# Fitting a nanobody to a GIY-YIG nuclease family protein

How do you hold a surface where strand backbone, greasy side chains and charges of both signs lie side by side? Each needs a different partner, and covering a polar group costs it its water. That was the problem posed by this bacterial GIY-YIG nuclease family protein. Every structure and outcome here was computed, and none was measured in a laboratory.

The target: MSKSTVTYLIHFERPIGNPDNPRGQAQHYIGCATGGHEGFRRRIEEHRKGAGARIMAFVTQTGISWDVVRTWEGTDFQIEKRLKAIHKAKRVCPICSQKKGDK

The starting nanobody: EVQLVESGGGLVQAGGSLRLSCAASGFTFSRVLMTWYRQAPGKEREWVAAIDTLGDADYADSVKGRFTISRDNSKNTVYLQMNSLKPEDTAVYYCNVGPSGRPGLRLDYWGQGTQVTVSS

Computed backbone of the complex, before any changes:
């Protein structure tokens, strides 16, 4: 059987990036892991240890808290559509939608 | 100390229903993703459903339309309503909080699980 994939959204407690370029700041990371939810959990440990994505190592080493706030288990074709939505991660983030209390 | 305590499991005939509960303590429940997993004997642990802080849920294909995850932030409790149960739903069901990266603290905890057995 083909391995399932898990797409996940990480929210940082505060944005990172160049303070002189507000449009270059980021408060989210969207990743994708193969190997089902066990693969997802191994990938998350890589991020925590600084062995994963460079942005996640930076966030962790800077002492910024982060949470996996949403996951999607799906097919490989849906992952590309979800990664394209990275430019709008705030709109799919439950933490960012919750800040007004009415969302 | 983080604690997750699952309850509500039992023996039920195929086609029946059960409602699982997971009582949580030791963390800010309203700000975290809560997840149900299950594990049948001899099989790998399987993700079942997750619910975010706004109550938006996602489900494994094998349970969509039959299971409903919900949360009550005032009671620090997450639920799994299981309808139209099948023998293949037989498993120990686990509640999970996490994962996250926090300085000095790793929030990734599991309950002890509650057994669900569905007879044919």
């Amino acid at each position: 059987m083909s391995k399932s994939t898990v797409t996940y959204l990480i929210h940082f407690e505060r944005p990172i990036g160049n303070p002189d370029n507000p449009r270059g700041q980021a408060q989210h990371y969207i990743g994708c892991a193969t190997g089902g939810h066990e693969g997802f959990r191994r990938r998350i440990e890589e991020h925590r240890k600084g062995a994963g994505a460079r942005i996640m190592a930076f966030v962790t080493q800077t002492g910024i808290s982060w949470d996996v706030v949403r996951t999607w288990e799906g097919t490989d074709f849906q992952i590309e559509k979800r990664l394209k939505a990275i430019h709008k991660a705030k709109r799919v983030c439950p933490i960012c939608s919750q800040k007004k209390g009415d969302k | 100390e983080v604690q997750l305590v699952e309850s509500g499991g039992g023996l039920v005939q195929a086609g029946g229903s059960l409602r699982l509960s997971c009582a949580a303590s030791g963390f800010t429940f309203s700000r975290v993703l809560m997840t149900w997993y299950r594990q049948a004997p001899g099989k790998e642990r399987e993700w079942v459903a997750a619910i975010d802080t706004l109550g938006d849920a996602d489900y494994a294909d094998s349970v969509k339309g039959r299971f409903t995850i919900s949360r009550d932030n005032s009671k620090n409790t997450v639920y799994l309503q299981m309808n139209s149960l099948k023998p293949e739903d037989t498993a120990v069901y686990y509640c999970n909080v996490g994962p996250s990266g926090r300085p000095g603290l790793r929030l990734d905890y599991w309950g002890q699980g509650t057994q669900v057995t569905v007879s044919s």

Numbering runs sequentially along each chain, without an antibody scheme. Replacements are always in the binder, and the baseline means the best design so far.

## CDR3 and its neighbours

We began with D58Q, S100T, R106Q and L107R. Binder D58 grazed target T71 to E73, and L107 had no steady partner. Binder S100 touched target R48 and D67, while binder R106 paired with target E45 but sat near the like-charged R48.

Following these replacements, the predicted complex was far more stable, and this variant became the baseline. The pose shifted: binder Q58 rested against target E73, and binder Q106 and T53 formed hydrogen bonds with target R48 and V69, respectively. Less repulsion and new backbone pairing may have helped, but no replacement could be credited alone.

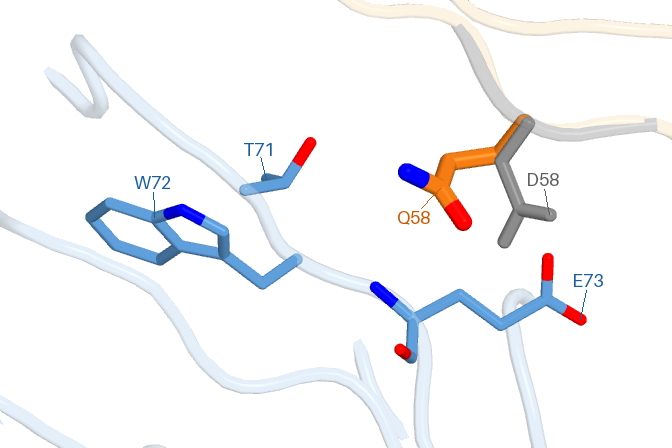
D58Q near target T71, W72 and E73, with the old binder laid onto the new pose; old side chains are gray, new ones orange and target residues blue. Here and below, any dashes link polar atoms that lie close in one sampled model; the text follows the consensus of the predictions, so the two can differ.

Next came R102G, removing salt bridges to target E13 and D67. This variant's predicted binding was weaker than the baseline's. The glycine made a backbone hydrogen bond to target D67, but binder G101 lost its pairing with target W66. Extra flexibility may have loosened the loop.

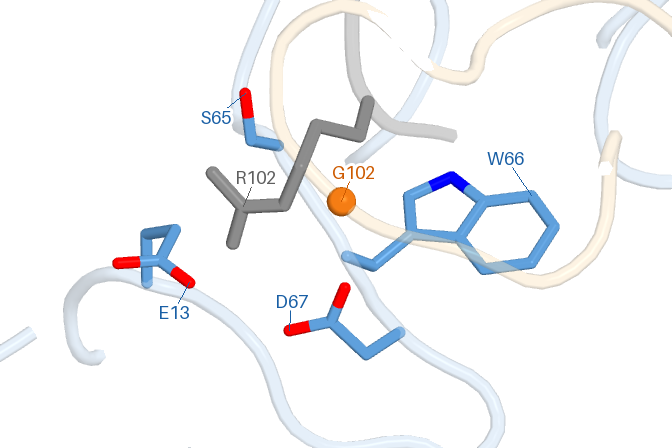
R102G beside target E13, S65, W66 and D67.

Let's talk about G98T, where the glycine's backbone had bonded to target R41. It left predicted binding about the same, so the baseline stayed. Threonine only brushed target H37, F40 and R41, apparently fitting without adding much.

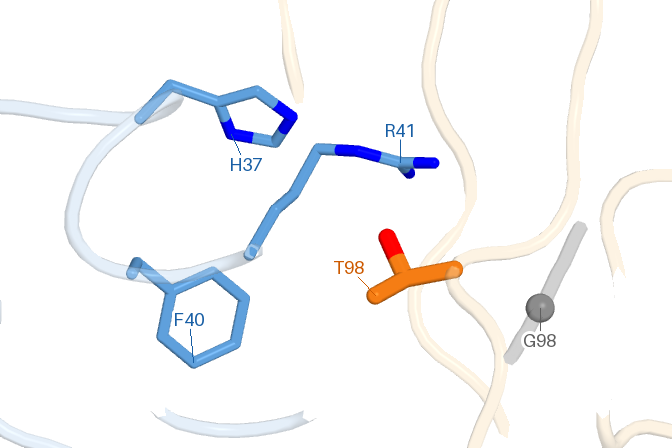
G98T beside target H37, F40 and R41.

D52H came with T100I. Binder D52 had salt-bridged target R70 and bonded to the backbone of T71, while binder T100 skimmed target R48, W66 and D67. In this variant, the predicted interaction was greatly weakened. The binder could not be placed reliably; losing the aspartate was a plausible but unisolated cause.

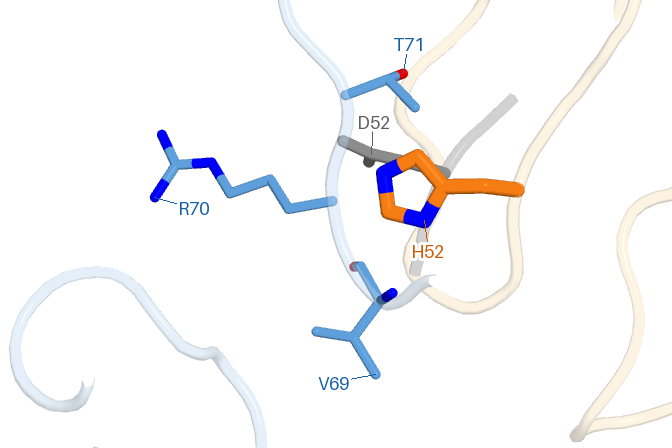
D52H beside target V69, R70 and T71.

G98Y and G101E replaced glycines whose backbones bonded to target R41 and W66, respectively. The pair left a far weaker predicted binder. Yet the tyrosine lay against target F40, R41 and I44, and the glutamate touched target T60 and kept the W66 bond. These contacts did not explain the loss.

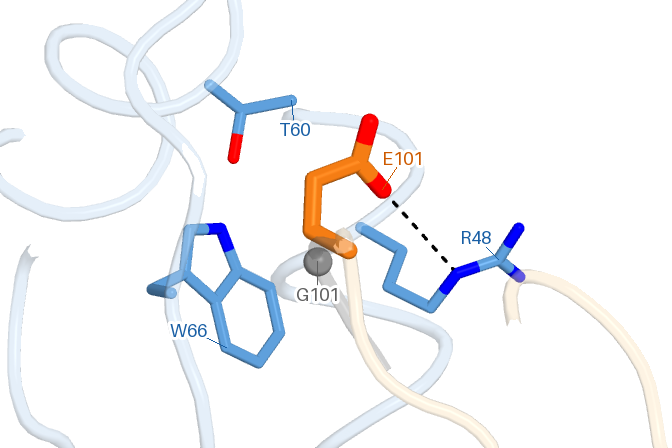
G101E beside target R48, T60 and W66.

R102H revisited the arginine bridging target E13 and D67. Following this replacement, the modelled complex was about as stable, and the baseline stood. Histidine lost the salt bridges but leaned on target D67 and paired backbones with W66. Set beside glycine, this suggested that having a side chain here mattered more than its charge.

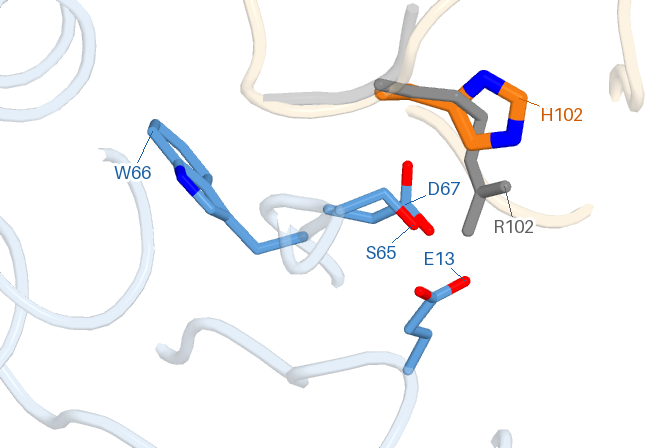
R102H beside target E13, S65, W66 and D67.

## CDR1 and CDR2 across the target's strands

One variant combined R31I, L33I, G98Y and D108A. Binder R31 had paired with target E13 and D102 and touched I95, and binder L33 had met target F40 and T71. Binder G98 and D108 both engaged target R41.

Its predicted binding was far weaker than the baseline's. The isoleucines touched target I95 and V68, the tyrosine reached target H37 and F40, and the alanine found no steady partner. The lost salt bridges may have contributed.

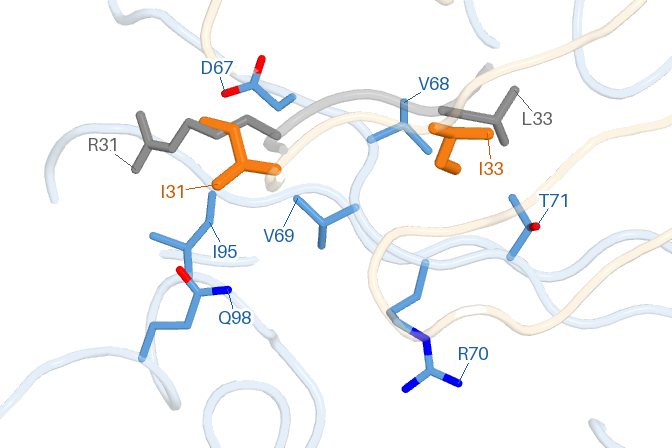
R31I and L33I beside target D67 to T71, I95 and Q98.

Now consider L33P, Q58E, G98F and P103R. The old residues had touched, in order, target F40 and T71, E73, R41 and, faintly, S65. Together the replacements hurt predicted binding badly. No trustworthy arrangement emerged, so the cause could not be assigned.

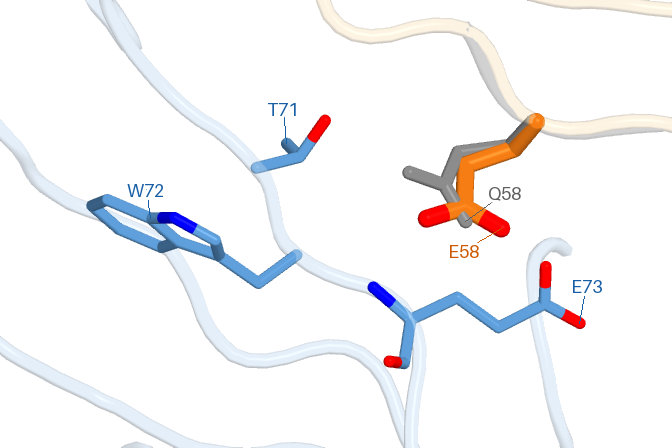
Q58E near target T71, W72 and E73, with the variant laid onto the earlier design's pose.

S30I, R31N, D52E and P103A came next. Binder S30 and P103 had only glancing contacts, whereas binder R31 bridged target E13 and D102, and binder D52 held target R70 and T71. In this variant, the computed interaction was greatly weakened, with no dependable pose. Glutamate kept the charge at 52, so either its extra length or the other replacements presumably interfered.

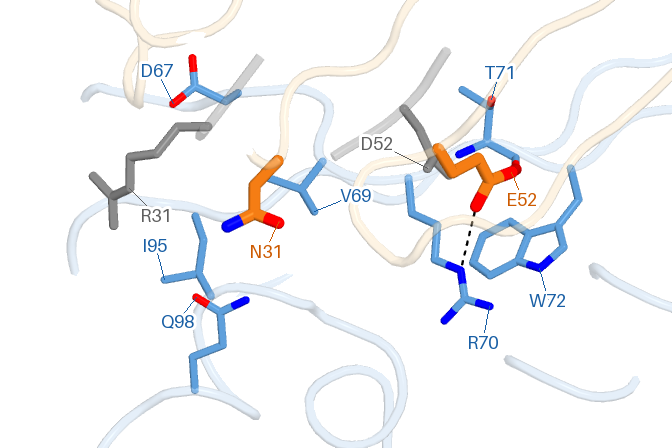
D52E and R31N beside target D67, V69 to W72, I95 and Q98.

Q58D restored the starting aspartate where glutamine had rested against target E73. It left an about equally good predicted binder, and the baseline was kept. The aspartate touched E73 despite their like charges, suggesting that D58Q alone had not driven the first gain.

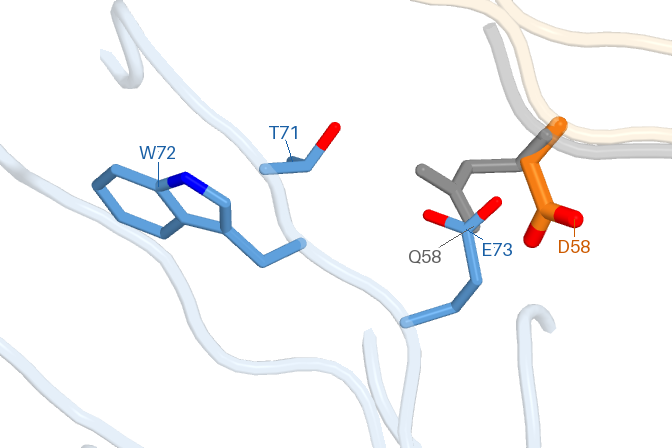
Q58D beside target T71, W72 and E73.

L33P and L54V changed two leucines, the first touching target F40 and T71, the second target R70 and P94. Following both, the predicted complex was about as stable, and neither was adopted. Proline met target V68, valine kept the leucine's partners, and binder T53 lost its backbone pairing with target V69. Both positions seemed to tolerate smaller nonpolar residues.

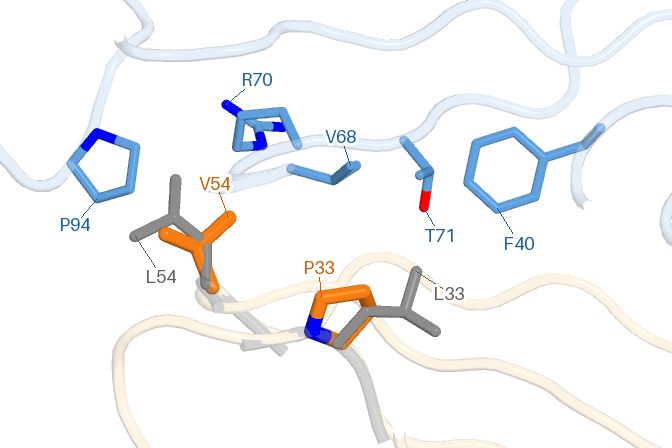
L54V and L33P beside target F40, V68, R70, T71 and P94.

R31M with D52Y removed the charges facing target E13 and D102 on one side and target R70 on the other. This variant's predicted binding fell far below the baseline's. Its placement was too uncertain to read contacts from, though losing those salt bridges offered a possible reason.

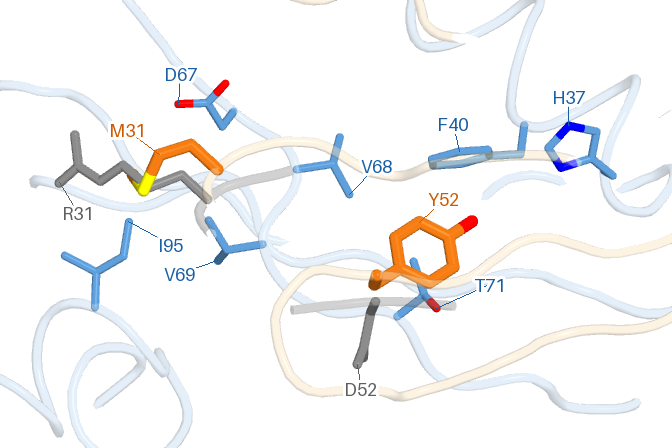
D52Y and R31M beside target H37, F40, D67 to V69, T71 and I95.

## Around the target's R41 and R70

Let's turn to N96F, where the asparagine had hydrogen-bonded to target R41. It hurt predicted binding. Phenylalanine found no lasting partner, although binder L33 and P99 gained nonpolar contacts. The ring had probably given up a polar bond for too little return.

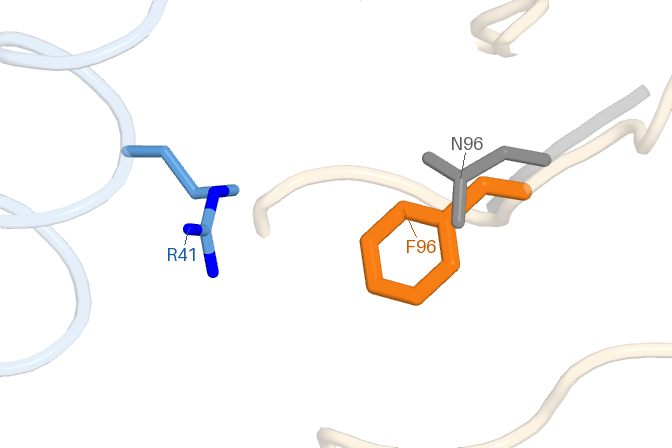
N96F beside target R41.

G98E returned to the glycine whose backbone bonded to target R41. In this variant, the predicted interaction was strengthened, making it the new baseline. Glutamate formed a salt bridge with target R41 and a hydrogen bond with H37, although binder Q106 lost its bond to target R48. Charge and reach likely supplied what threonine and the aromatic residues had not.

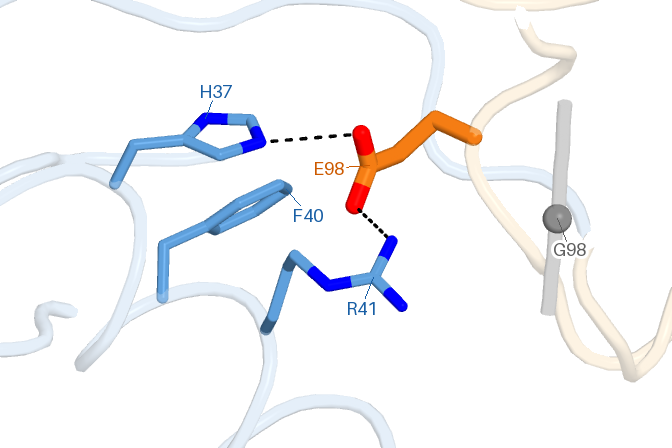
G98E beside target H37, F40 and R41.

L54V came back, this time with D56S. Binder L54 had touched target R70 and P94, and binder D56 had salt-bridged R70. The pair left a stronger predicted binder and became the baseline. Valine kept both contacts, serine merely grazed target T71, and binder Q106 regained its bond to target R48. The contacts did not clearly explain the gain, and neither replacement was tested alone.

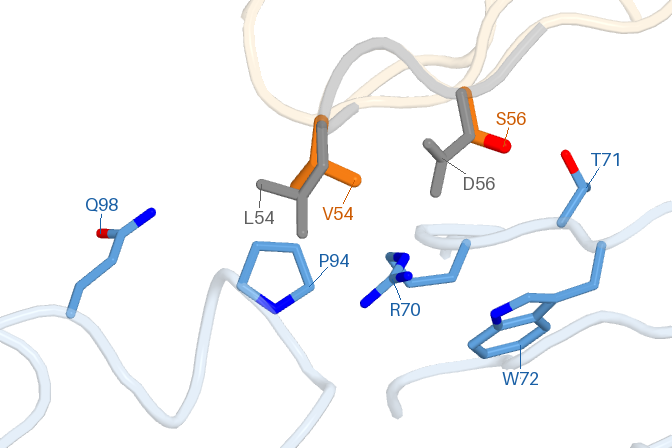
L54V and D56S beside target R70, T71, W72, P94 and Q98.

L33F, T53S, G101Y and D108V altered residues that had engaged target F40, V69, W66 and R41, respectively. Following these replacements, the modelled complex was far less stable. Phenylalanine and serine kept those partners, and tyrosine spread across target R48, T60, I64 and W66. But valine had no steady contact, and binder R102 lost target E13. The added bulk perhaps failed to repay the lost salt bridges.

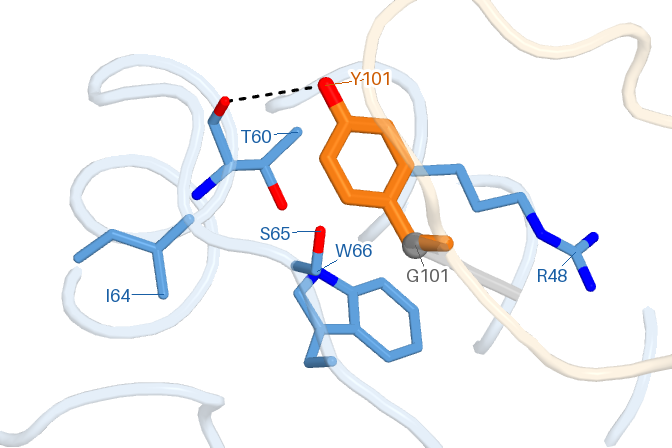
G101Y beside target R48, T60, I64, S65 and W66.

D52Y was also paired with N96Q. Binder D52 held target R70 and T71, while binder N96 by now only brushed target R41. This variant's predicted binding was far weaker than the baseline's. Tyrosine lay against target F40, V68 and T71 without the aspartate's polar bonds, and glutamine stayed marginal. Losing the R70 bridge was the likelier cause, though it was not isolated.

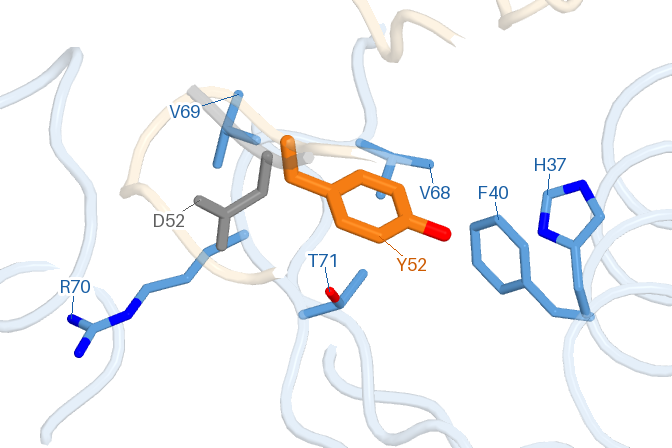
D52Y beside target H37, F40 and V68 to T71.

## The interface as a whole

The best design carried L54V, D56S, D58Q, G98E, S100T, R106Q and L107R. Its predicted binding was far better than the starting nanobody's, and its interface was modelled with confidence.

Its sequence: EVQLVESGGGLVQAGGSLRLSCAASGFTFSRVLMTWYRQAPGKEREWVAAIDTVGSAQYADSVKGRFTISRDNSKNTVYLQMNSLKPEDTAVYYCNVEPTGRPGLQRDYWGQGTQVTVSS

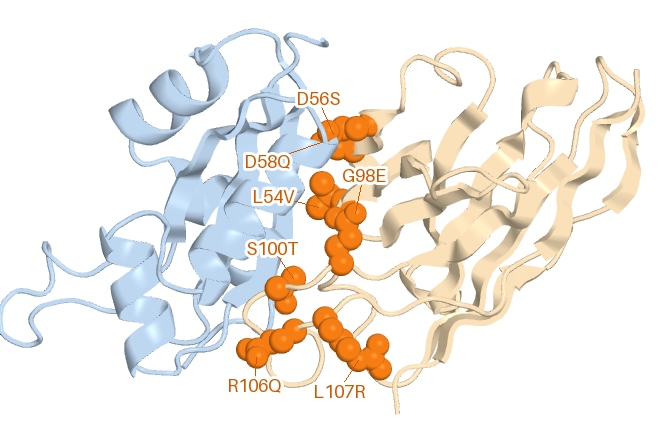
The final complex, with the target pale blue, the binder pale orange and side chains that differ from the start as orange spheres.

So what did this target want? The predictions favored acidic partners for its arginines: binder E98 and D108 at target R41, and binder D52 at target R70. The evidence was cleanest for E98. Every variant lacking D52 or D108 fared far worse, but always with other replacements present.

They also favored hydrogen bonds to the target's strand backbone, from binder T53 to target V69 and from binder G101 and R102 to target W66. Binder R31 supplied a positive partner for target E13, while position 102 accepted arginine or histidine. Modest nonpolar side chains suited binder position 33, near target F40, and position 54, near target P94.

The things to avoid were glycine at binder position 102, phenylalanine at 96 and, less certainly, aromatic rings at 52 or 98 and large side chains at 101. In these models, touching more of the target was no substitute for pairing its charges and backbone.